# Side-chain changes in a nanobody against 4'-phosphopantetheinyl transferase

The target was 4'-phosphopantetheinyl transferase from Streptomyces: MKSAAAANEFITCRAAVRRILSEFLQVPTGSITIGRNPCPKCHSRQHGPPAIHRPATDRWISISHTTGLGLLAVSPFPVGVDVEAVRQVRTDELADTTTTPAERHALLAQPPGTARSTAFLRCWTRKEAVLKATGVGIGSDLNQLETRFWAPGPAHITTNATGTPTTWRVDTLPLPHPWIAALALPHHTPHAVTLQHH

The starting nanobody, numbered sequentially rather than by an antibody scheme, was: QVQLQESGGGLVQAGGSLRLSCAGSGRTSSLSEMAWFRQAPGKEREFVSSINFILRTIVYRDSVKGRFTIARDNAANAVYLQMNSLKPEDTAVYYCAARERAFDFAYWGQGTQVTVSS

Co-folded model of the target and the binder:
């Protein structure tokens, strides 16, 4: 997984993902097939998570794009990544359906405007990363997923999207302005993340 | 499941305007965000603009801010890109893309060519 805020390069196409995976898996780009795995909840391939279909691999991937930055996470474990560019967000309209009471309190502690929108996007990216890691995108009301976005270190979030409770470790990635990103992995995984610029 | 079709590309002189349309069909109610990307020959595909249906926010690439406007027409299940003050560097194939919650952009149109002559 790599991002390079200093270069402000935007890598958003399937060719760039194939090139990065080619280097990571040490196979030619033409031999890589990216498709969708079946949805863990309904088993449909029409809306399941992205996956490397060829070559055979024990790696999961997650992809997220915003202006000026694309992120690709590659992991031996289920993984979710989400990135947003800082912007004005109507937090007063969204908070009740998207934040827990503790998260709402932390948001309101921020001055209105950019600071509050930035805090909301830290919260949002953590929830989105967890949902991506589940592979189904839905399993709990967003206002039930406590991200602890205001506190240092990771949060642990339990989802039951597939009928079996799973606990995820989610943390904010250290990216420079204007990007906010989060990474989610199963809570028992080693705490080692390598960021690489491409 | 979701199919996207772009239209509205063409040849235009610098300073002119074009309006791109992206019509979605199939299971479009699950979409959370739609975007425009573009790719010039020999270059990587790049983000142009997006509209997030949940956050109700719009993002633009810096180089198109003030010239391009993205909008959604809910009644037509369509997203538009109004491109004004076009420059030769805007020449590219423009792609409409869409995503559902929890996944990155997985649905893509075939693209529409925009050519801006000087």
């Amino acid at each position: 997984m790599k991002s390079a805020a200093a270069a402000n390069e935007f890598i958003t196409c399937r060719a760039a993902v194939r090139r990065i995976l080619s280097e990571f898996l040490q196979v030619p780009t033409g031999s890589i097939t990216i498709g969708r795995n079946p949805c863990p909840k309904c088993h449909s391939r029409q809306h399941g998570p992205p996956a490397i279909h060829r070559p055979a691999t024990d790696r999961w991937i997650s992809i997220s794009h915003t202006t000026g930055l694309g992120l690709l996470a590659v992991s031996p474990f289920p993984v979710g990544v989400d990135v947003e560019a800082v912007r004005q967000v109507r937090t007063d309209e969204l908070a009740d359906t998207t934040t827990t009471p503790a998260e709402r309190h932390a948001l309101l502690a921020q001055p209105p405007g950019t600071a509050r929108s930035t805090a909301f996007l830290r919260c949002w990216t953590r929830k989105e990363a967890v949902l991506k890691a589940t592979g189904v995108g839905i399993g709990s009301d967003l206002n039930q997923l406590e991200t602890r976005f205001w506190a240092p270190g990771p949060a642990h979030i339990t989802t039951n999207a597939t009928g079996t409770p799973t606990t995820w470790r989610v943390d904010t990635l250290p990216l420079p302005h204007p990007w906010i990103a989060a990474l989610a992995l199963p809570h028992h995984t080693p705490h080692a993340v390598t960021l690489q610029h491409h | 499941q979701v199919q996207l079709q772009e239209s509205g590309g063409g040849l235009v002189q610098a300073g002119g305007s074009l309006r791109l349309s992206c019509a979605g069909s199939g299971r479009t109610s699950s979409l959370s965000e739609m975007a425009w990307f573009r790719q010039a020959p020999g270059k990587e595909r790049e983000f142009v603009s997006s509209i997030n249906f949940i956050l109700r926010t719009i993002v633009y690439r810096d180089s198109v801010k003030g010239r391009f406007t993205i909008a959604r027409d809910n009644a037509a299940n369509a997203v538009y890109l109004q491109m004004n003050s076009l420059k030769p560097e805007d020449t590219a194939v423009y792609y409409c893309a869409a995503r559902e919650r929890a996944f990155d952009f997985a649905y893509w149109g075939q693209g529409t060519q925009v050519t801006v002559s000087s």

All structures and binding effects described here came from computation, not from measurement.

Variant 1. With A102Y in the binder's CDR3, binding was likely to be far poorer. Ala102 had rested against the target's Leu131, Lys132 and Gly137. Tyrosine kept Leu131 and Gly137 and reached Glu128 and Ile138, but left Lys132. Elsewhere, binder Phe47 lost target Thr67, and binder Asp104 lost its hydrogen bond to target His65. The ring was probably too large for this spot and shifted the binder. The starting sequence remained the working design.

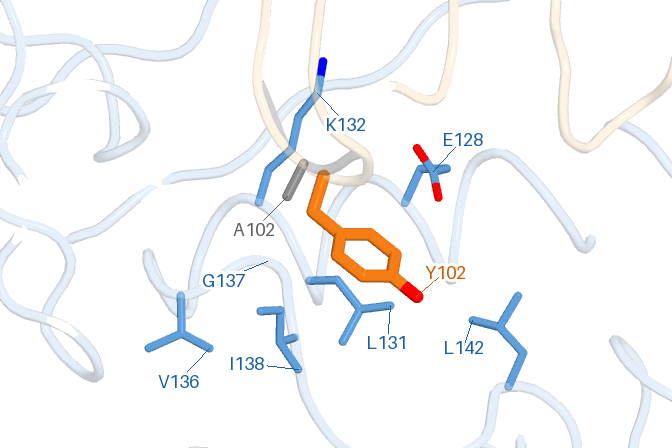
A102Y is shown near target Glu128, Leu131 and Gly137, with the old side chain gray, the new one orange and target residues blue. Dashes in these pictures mark polar contacts in a single prediction; only those that persist from model to model count as bonds in the text.

Variant 2. Looking at R101L, also in CDR3, the predicted verdict on binding was favorable. Arg101 had formed a salt bridge with target Glu128 and touched Leu142. Leucine gave up the bridge but lay against both residues and also met Trp124. The binder's Ala102 backbone gained a hydrogen bond to Glu128, and its Phe103 reached target Gly137. Nonpolar packing on this helical surface apparently outweighed the charge pair. R101L entered the working design.

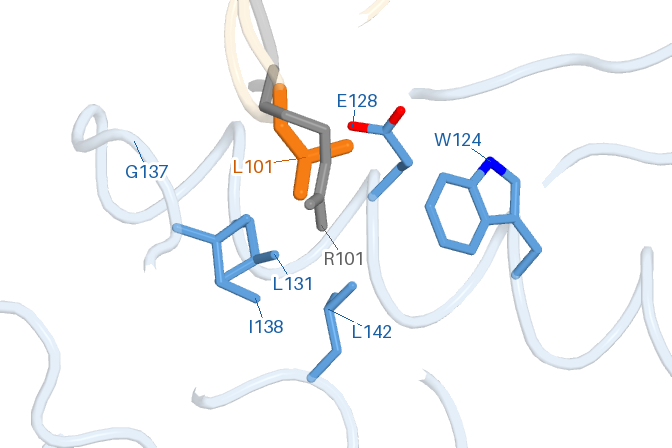
R101L is shown with target Trp124, Glu128 and Leu142.

Variant 3. The CDR2 change L55N was predicted to underperform the working design by a wide margin. Leu55 had nestled against Phe120 and Trp124, aromatic residues on a target helix. With asparagine, the complex could not be modelled reliably, so there were no new contacts to inspect. Asparagine is close to leucine in size but polar, and burying its amide against those rings would plausibly be costly. Leu55 stayed.

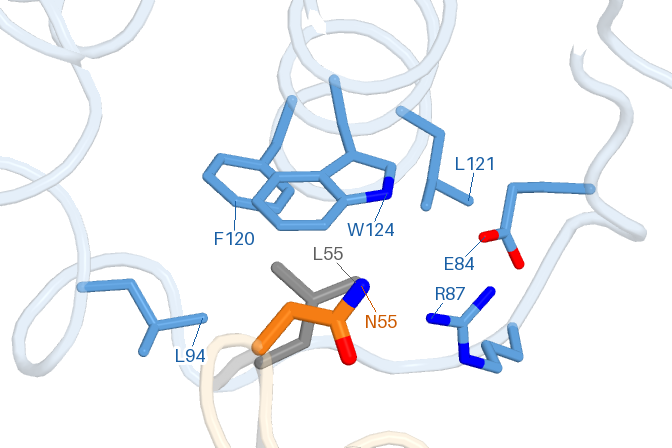
L55N is shown with target Phe120, Leu121 and Trp124.

Variant 4. For V59L in CDR2, predicted affinity went up. Val59 had touched the target's loop residues Thr67 and Arg87. Leucine, longer by one carbon, kept both and extended to Ala85 on a strand. It probably filled a little space that valine had left open, without disturbing its surroundings. V59L joined R101L in the working design.

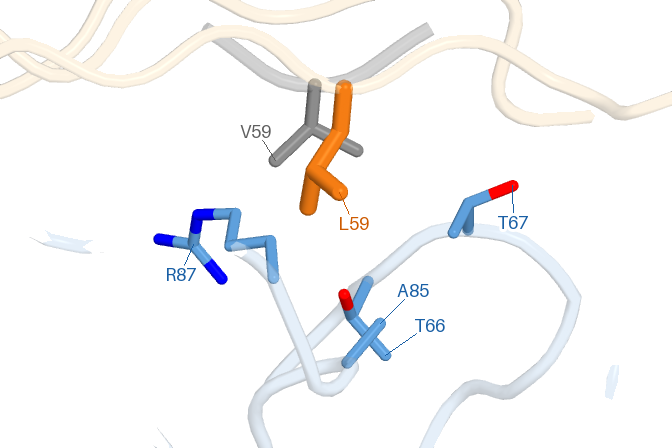
V59L is shown with target Thr67, Ala85 and Arg87.

Variant 5. The CDR3 change R99Q weakened computed binding relative to the working design. Arg99 had paired with target Glu128 while sitting near the like charge of Lys132. Neutral glutamine removed attraction and repulsion together, and made no lasting contact with the target. The salt bridge seemed to be worth more than the nearby lysine cost, so Arg99 was kept.

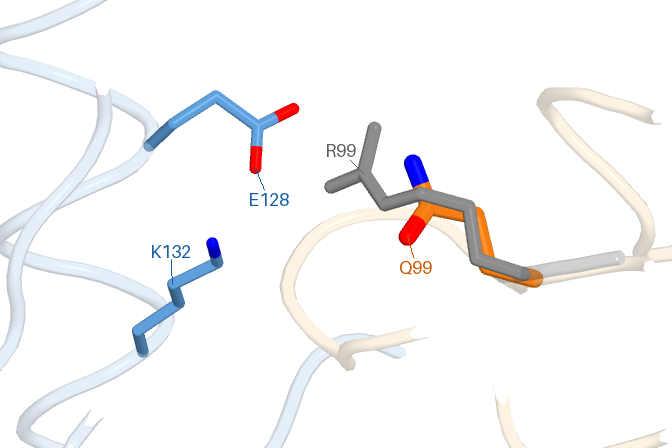
R99Q is shown with target Glu128 and Lys132.

Variant 6. D104M in the binder's CDR3 was expected to lower affinity sharply. Asp104 had leaned on target Ile63 and hydrogen-bonded to His65. Methionine lost both and touched Pro50 instead. Binder Ala102 picked up target Lys132, while binder Phe47 lost Thr66. A flexible, nonpolar chain apparently offered too little in exchange for the polar anchor, and the change was dropped.

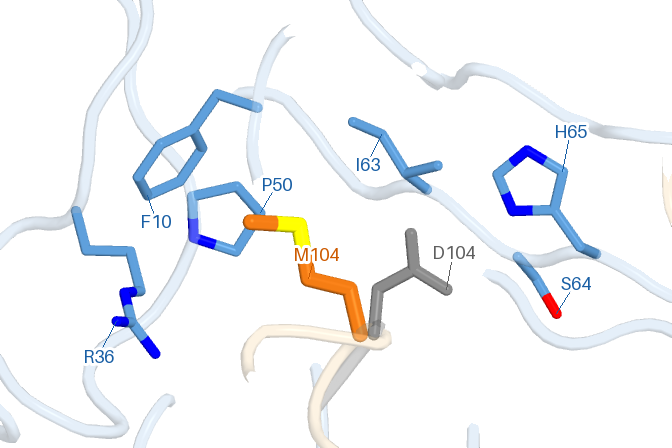
D104M is shown with target Pro50, Ile63 and His65.

Variant 7. With D104H at the same position, binding was likely to be better. Histidine also gave up aspartate's contacts with Ile63 and His65, but settled against target Arg36, Pro49 and Pro50. Around it, binder Glu100 formed a salt bridge with Arg36, binder Phe105 came onto His65, and binder Leu101 reached Ile138. Flat rings often pack well against proline and arginine, which may explain the fit. The benefit could also have come partly from these neighboring adjustments. D104H was carried forward with R101L and V59L.

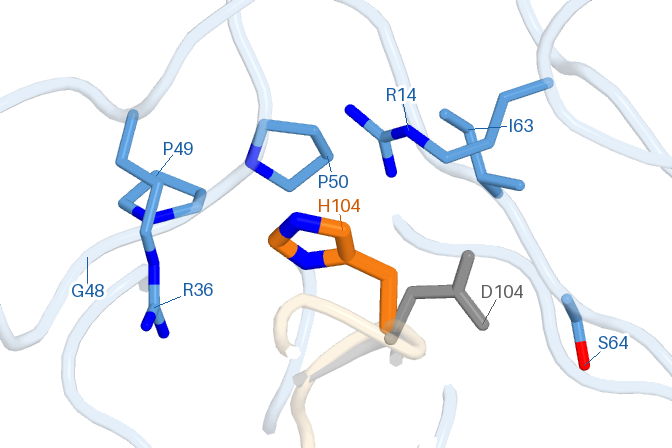
D104H is shown with target Arg36, Pro49 and Pro50.

Variant 8. Looking at H104R, the predicted verdict was unfavorable. Arginine kept target Pro50 and touched Ile63, but let go of Arg36 and Pro49. Binder Ala102 gained target Lys132, while binder Gln1 lost Gln46 and binder Ala106 lost Arg36. A long, positively charged chain was probably a poorer neighbor for the target's Arg36 than the compact ring had been. His104 stayed.

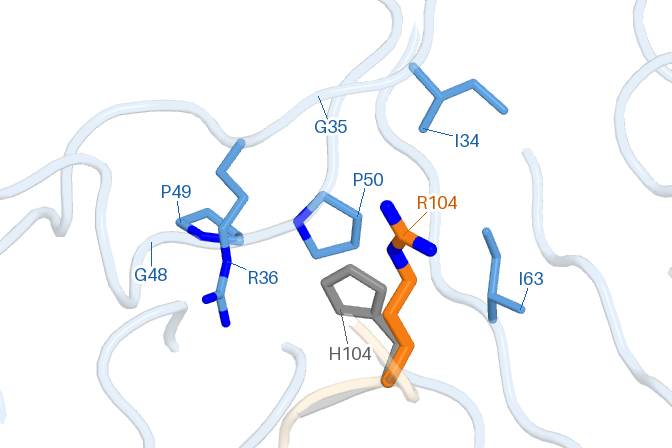
H104R is shown with target Arg36, Pro49, Pro50 and Ile63.

Variant 9. L59F in CDR2 was predicted to fall far behind the working design. Leu59 had fitted against target Thr67, Ala85 and Arg87, whereas phenylalanine yielded no trustworthy binding arrangement. Read alongside valine and leucine, this suggested a space of limited size, with room for an extra carbon but not for a rigid ring. Leu59 was retained.

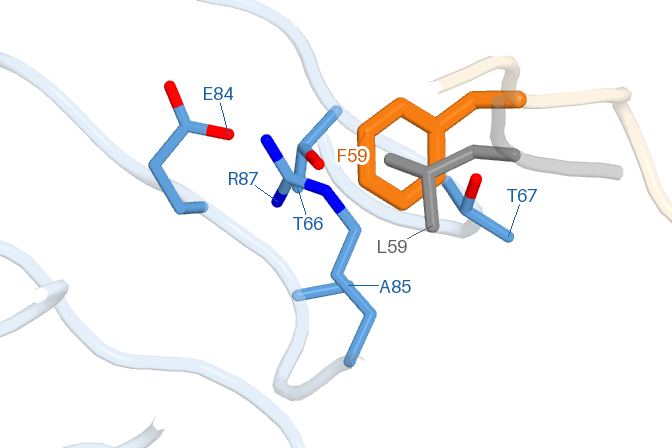
L59F is shown with target Thr67, Ala85 and Arg87.

Variant 10. For I54L in CDR2, predicted affinity stayed about level. Isoleucine had lain against target Trp124, and leucine did likewise. The two have the same size and similar hydrophobicity, so this contact seemed insensitive to where the chain branched. With no clear gain, the working design kept Ile54.

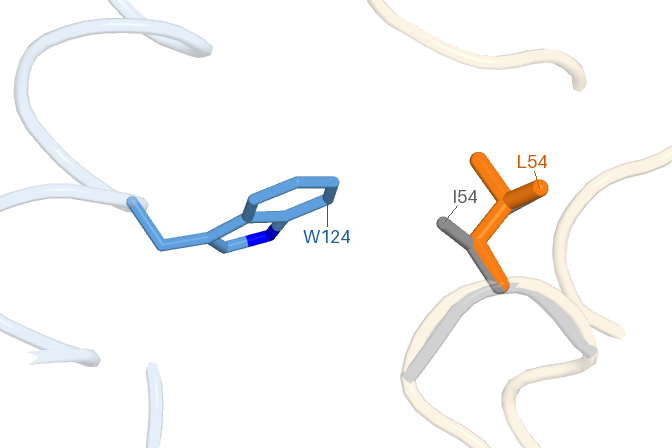
I54L is shown with target Trp124.

Variant 11. The CDR3 change F105V greatly weakened computed binding relative to the working design. Phe105 had rested on His65 in a target strand, and with valine no dependable model of the complex emerged. Valine is also hydrophobic, but it lacks the reach and flat face of a ring. Phenylalanine may have supported the shape of CDR3 as well, since its modest target contact did not obviously explain so large a loss. Phe105 stayed.

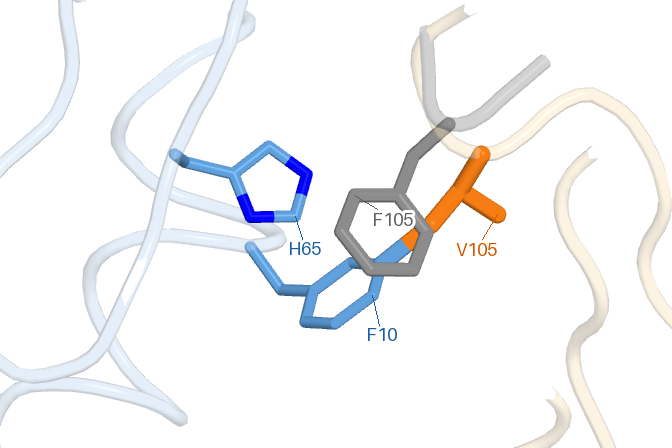
F105V is shown with target Phe10 and His65.

Variant 12. A102K in the binder's CDR3 was expected to reduce affinity severely. Ala102 had sat against target Leu131 and Gly137, with its backbone hydrogen-bonded to Glu128. Lysine might in principle have paired with that glutamate, but the binder could no longer be placed with confidence. Together with the tyrosine result, this suggested that the loop approached the target too closely here for a large side chain, whether aromatic or charged. Ala102 was kept.

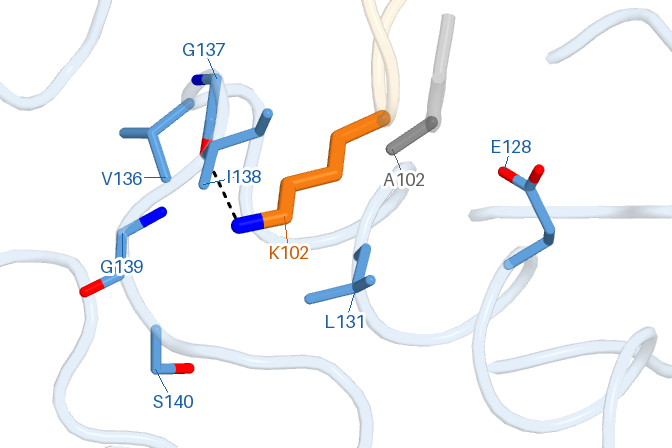
A102K is shown with target Glu128, Leu131 and Gly137.

Variant 13. With L101Y in CDR3, binding was likely to be comparable. By this stage Leu101 lay against target Trp124 and Ile138. Tyrosine kept both and spread onto Glu128, Leu131 and Leu142. The wider footprint brought no clear predicted benefit, and the contacts alone did not say why. Unlike its neighbor at 102, this position evidently had room for a ring. The working design retained Leu101.

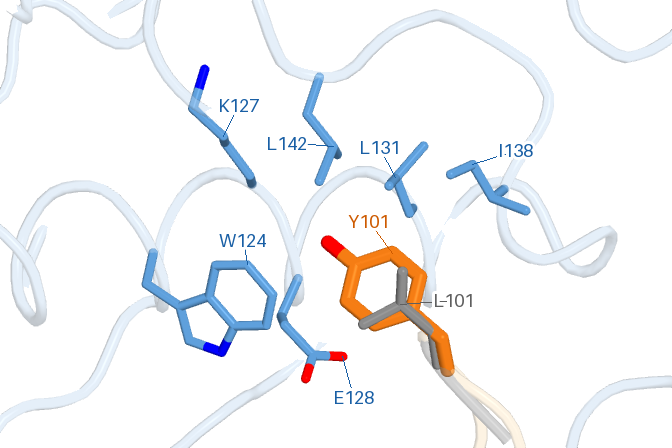
L101Y is shown with target Trp124, Glu128, Leu131, Ile138 and Leu142.

Variant 14. Looking at R56K in CDR2, the predicted verdict was neutral. Arg56 had formed a salt bridge with Glu93 on a target helix. Lysine kept the positive charge but held no consistent contact with the target. That particular bridge therefore seemed dispensable, at least when a long, basic side chain remained. Arg56 stayed in the working design.

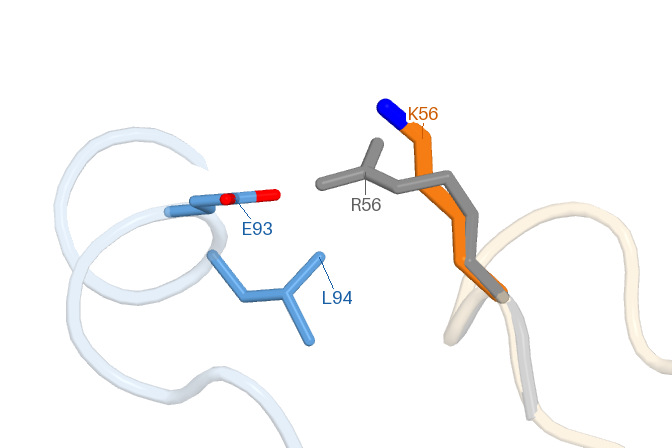
R56K is shown with target Glu93 and Leu94.

Variant 15. The CDR3 change H104V was predicted to underperform the working design by a large margin. Valine touched target Pro50 and Ile63 but lost Arg36 and Pro49, and binder Glu100 lost its salt bridge to Arg36. In the binder's framework, Phe37 came off target His65 and Phe47 came off Thr66. New contacts from binder Leu101 to Leu131 and Ala102 to Lys132 did not compensate. Of the residues tried at 104, only histidine lay against both Arg36 and Pro49, which may be why it fared best. It was retained.

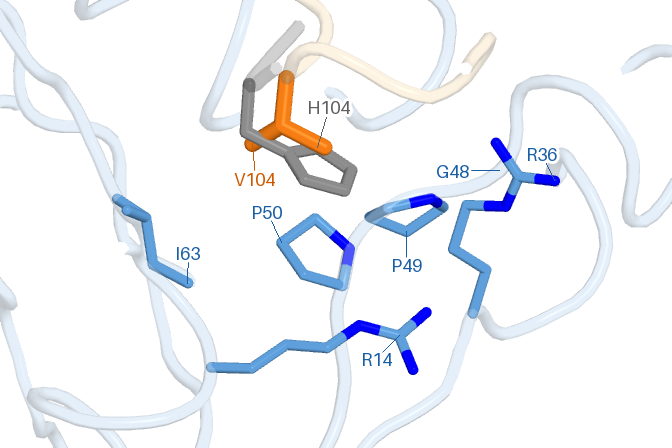
H104V is shown with target Arg36, Pro49, Pro50 and Ile63.

Variant 16. For R56G in CDR2, predicted affinity dropped steeply. Glycine removed the side chain that had paired with target Glu93, and no credible bound model was obtained. Losing the salt bridge was unlikely to be the whole reason, because lysine had lost it at little cost. Glycine also removed the positive charge and could have made CDR2 more flexible, unsettling the neighboring binder residues Ile54 and Leu55. Arg56 was kept.

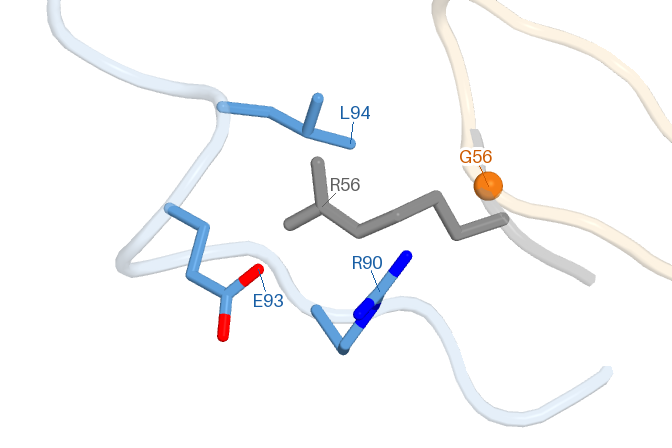
R56G is shown with target Arg90, Glu93 and Leu94.

The best design overall was variant 7, which combined V59L, R101L and D104H. It had a confidently modelled interface and was predicted to bind far better than the starting nanobody.

Its sequence was: QVQLQESGGGLVQAGGSLRLSCAGSGRTSSLSEMAWFRQAPGKEREFVSSINFILRTILYRDSVKGRFTIARDNAANAVYLQMNSLKPEDTAVYYCAARELAFHFAYWGQGTQVTVSS

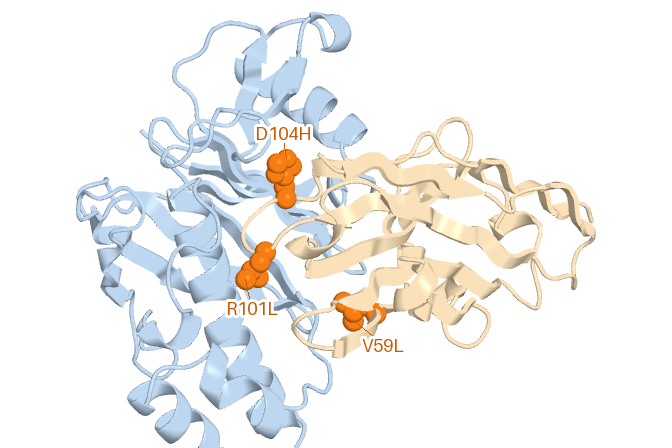
The whole final complex is shown with the target pale blue, the binder pale orange and the side chains changed by V59L, R101L and D104H as orange spheres.

Against this target, the predictions favored hydrophobic binder side chains around the target's Trp124: leucine at 55, isoleucine or leucine at 54, and leucine or tyrosine at 101. They favored a medium-sized leucine at 59, against target Thr67, Ala85 and Arg87, and a small alanine at 102, against Leu131 and Gly137. Rings were preferred further along CDR3, with histidine at 104 facing target Arg36, Pro49 and Pro50, and phenylalanine at 105 facing His65. Positive charge was favored as arginine at 99, paired with target Glu128, and as arginine or lysine at 56. Binder Phe47, Thr57, Glu100 and Phe103 also lay in the modelled interface but were never varied.

The predictions argued against large side chains at 102, an aromatic ring at 59, a polar amide at 55 or 99, glycine at 56, valine at 105, and methionine, arginine or valine at 104. Overall, they favored side chains matched to the size and chemistry of each site over those that simply touched more of the target.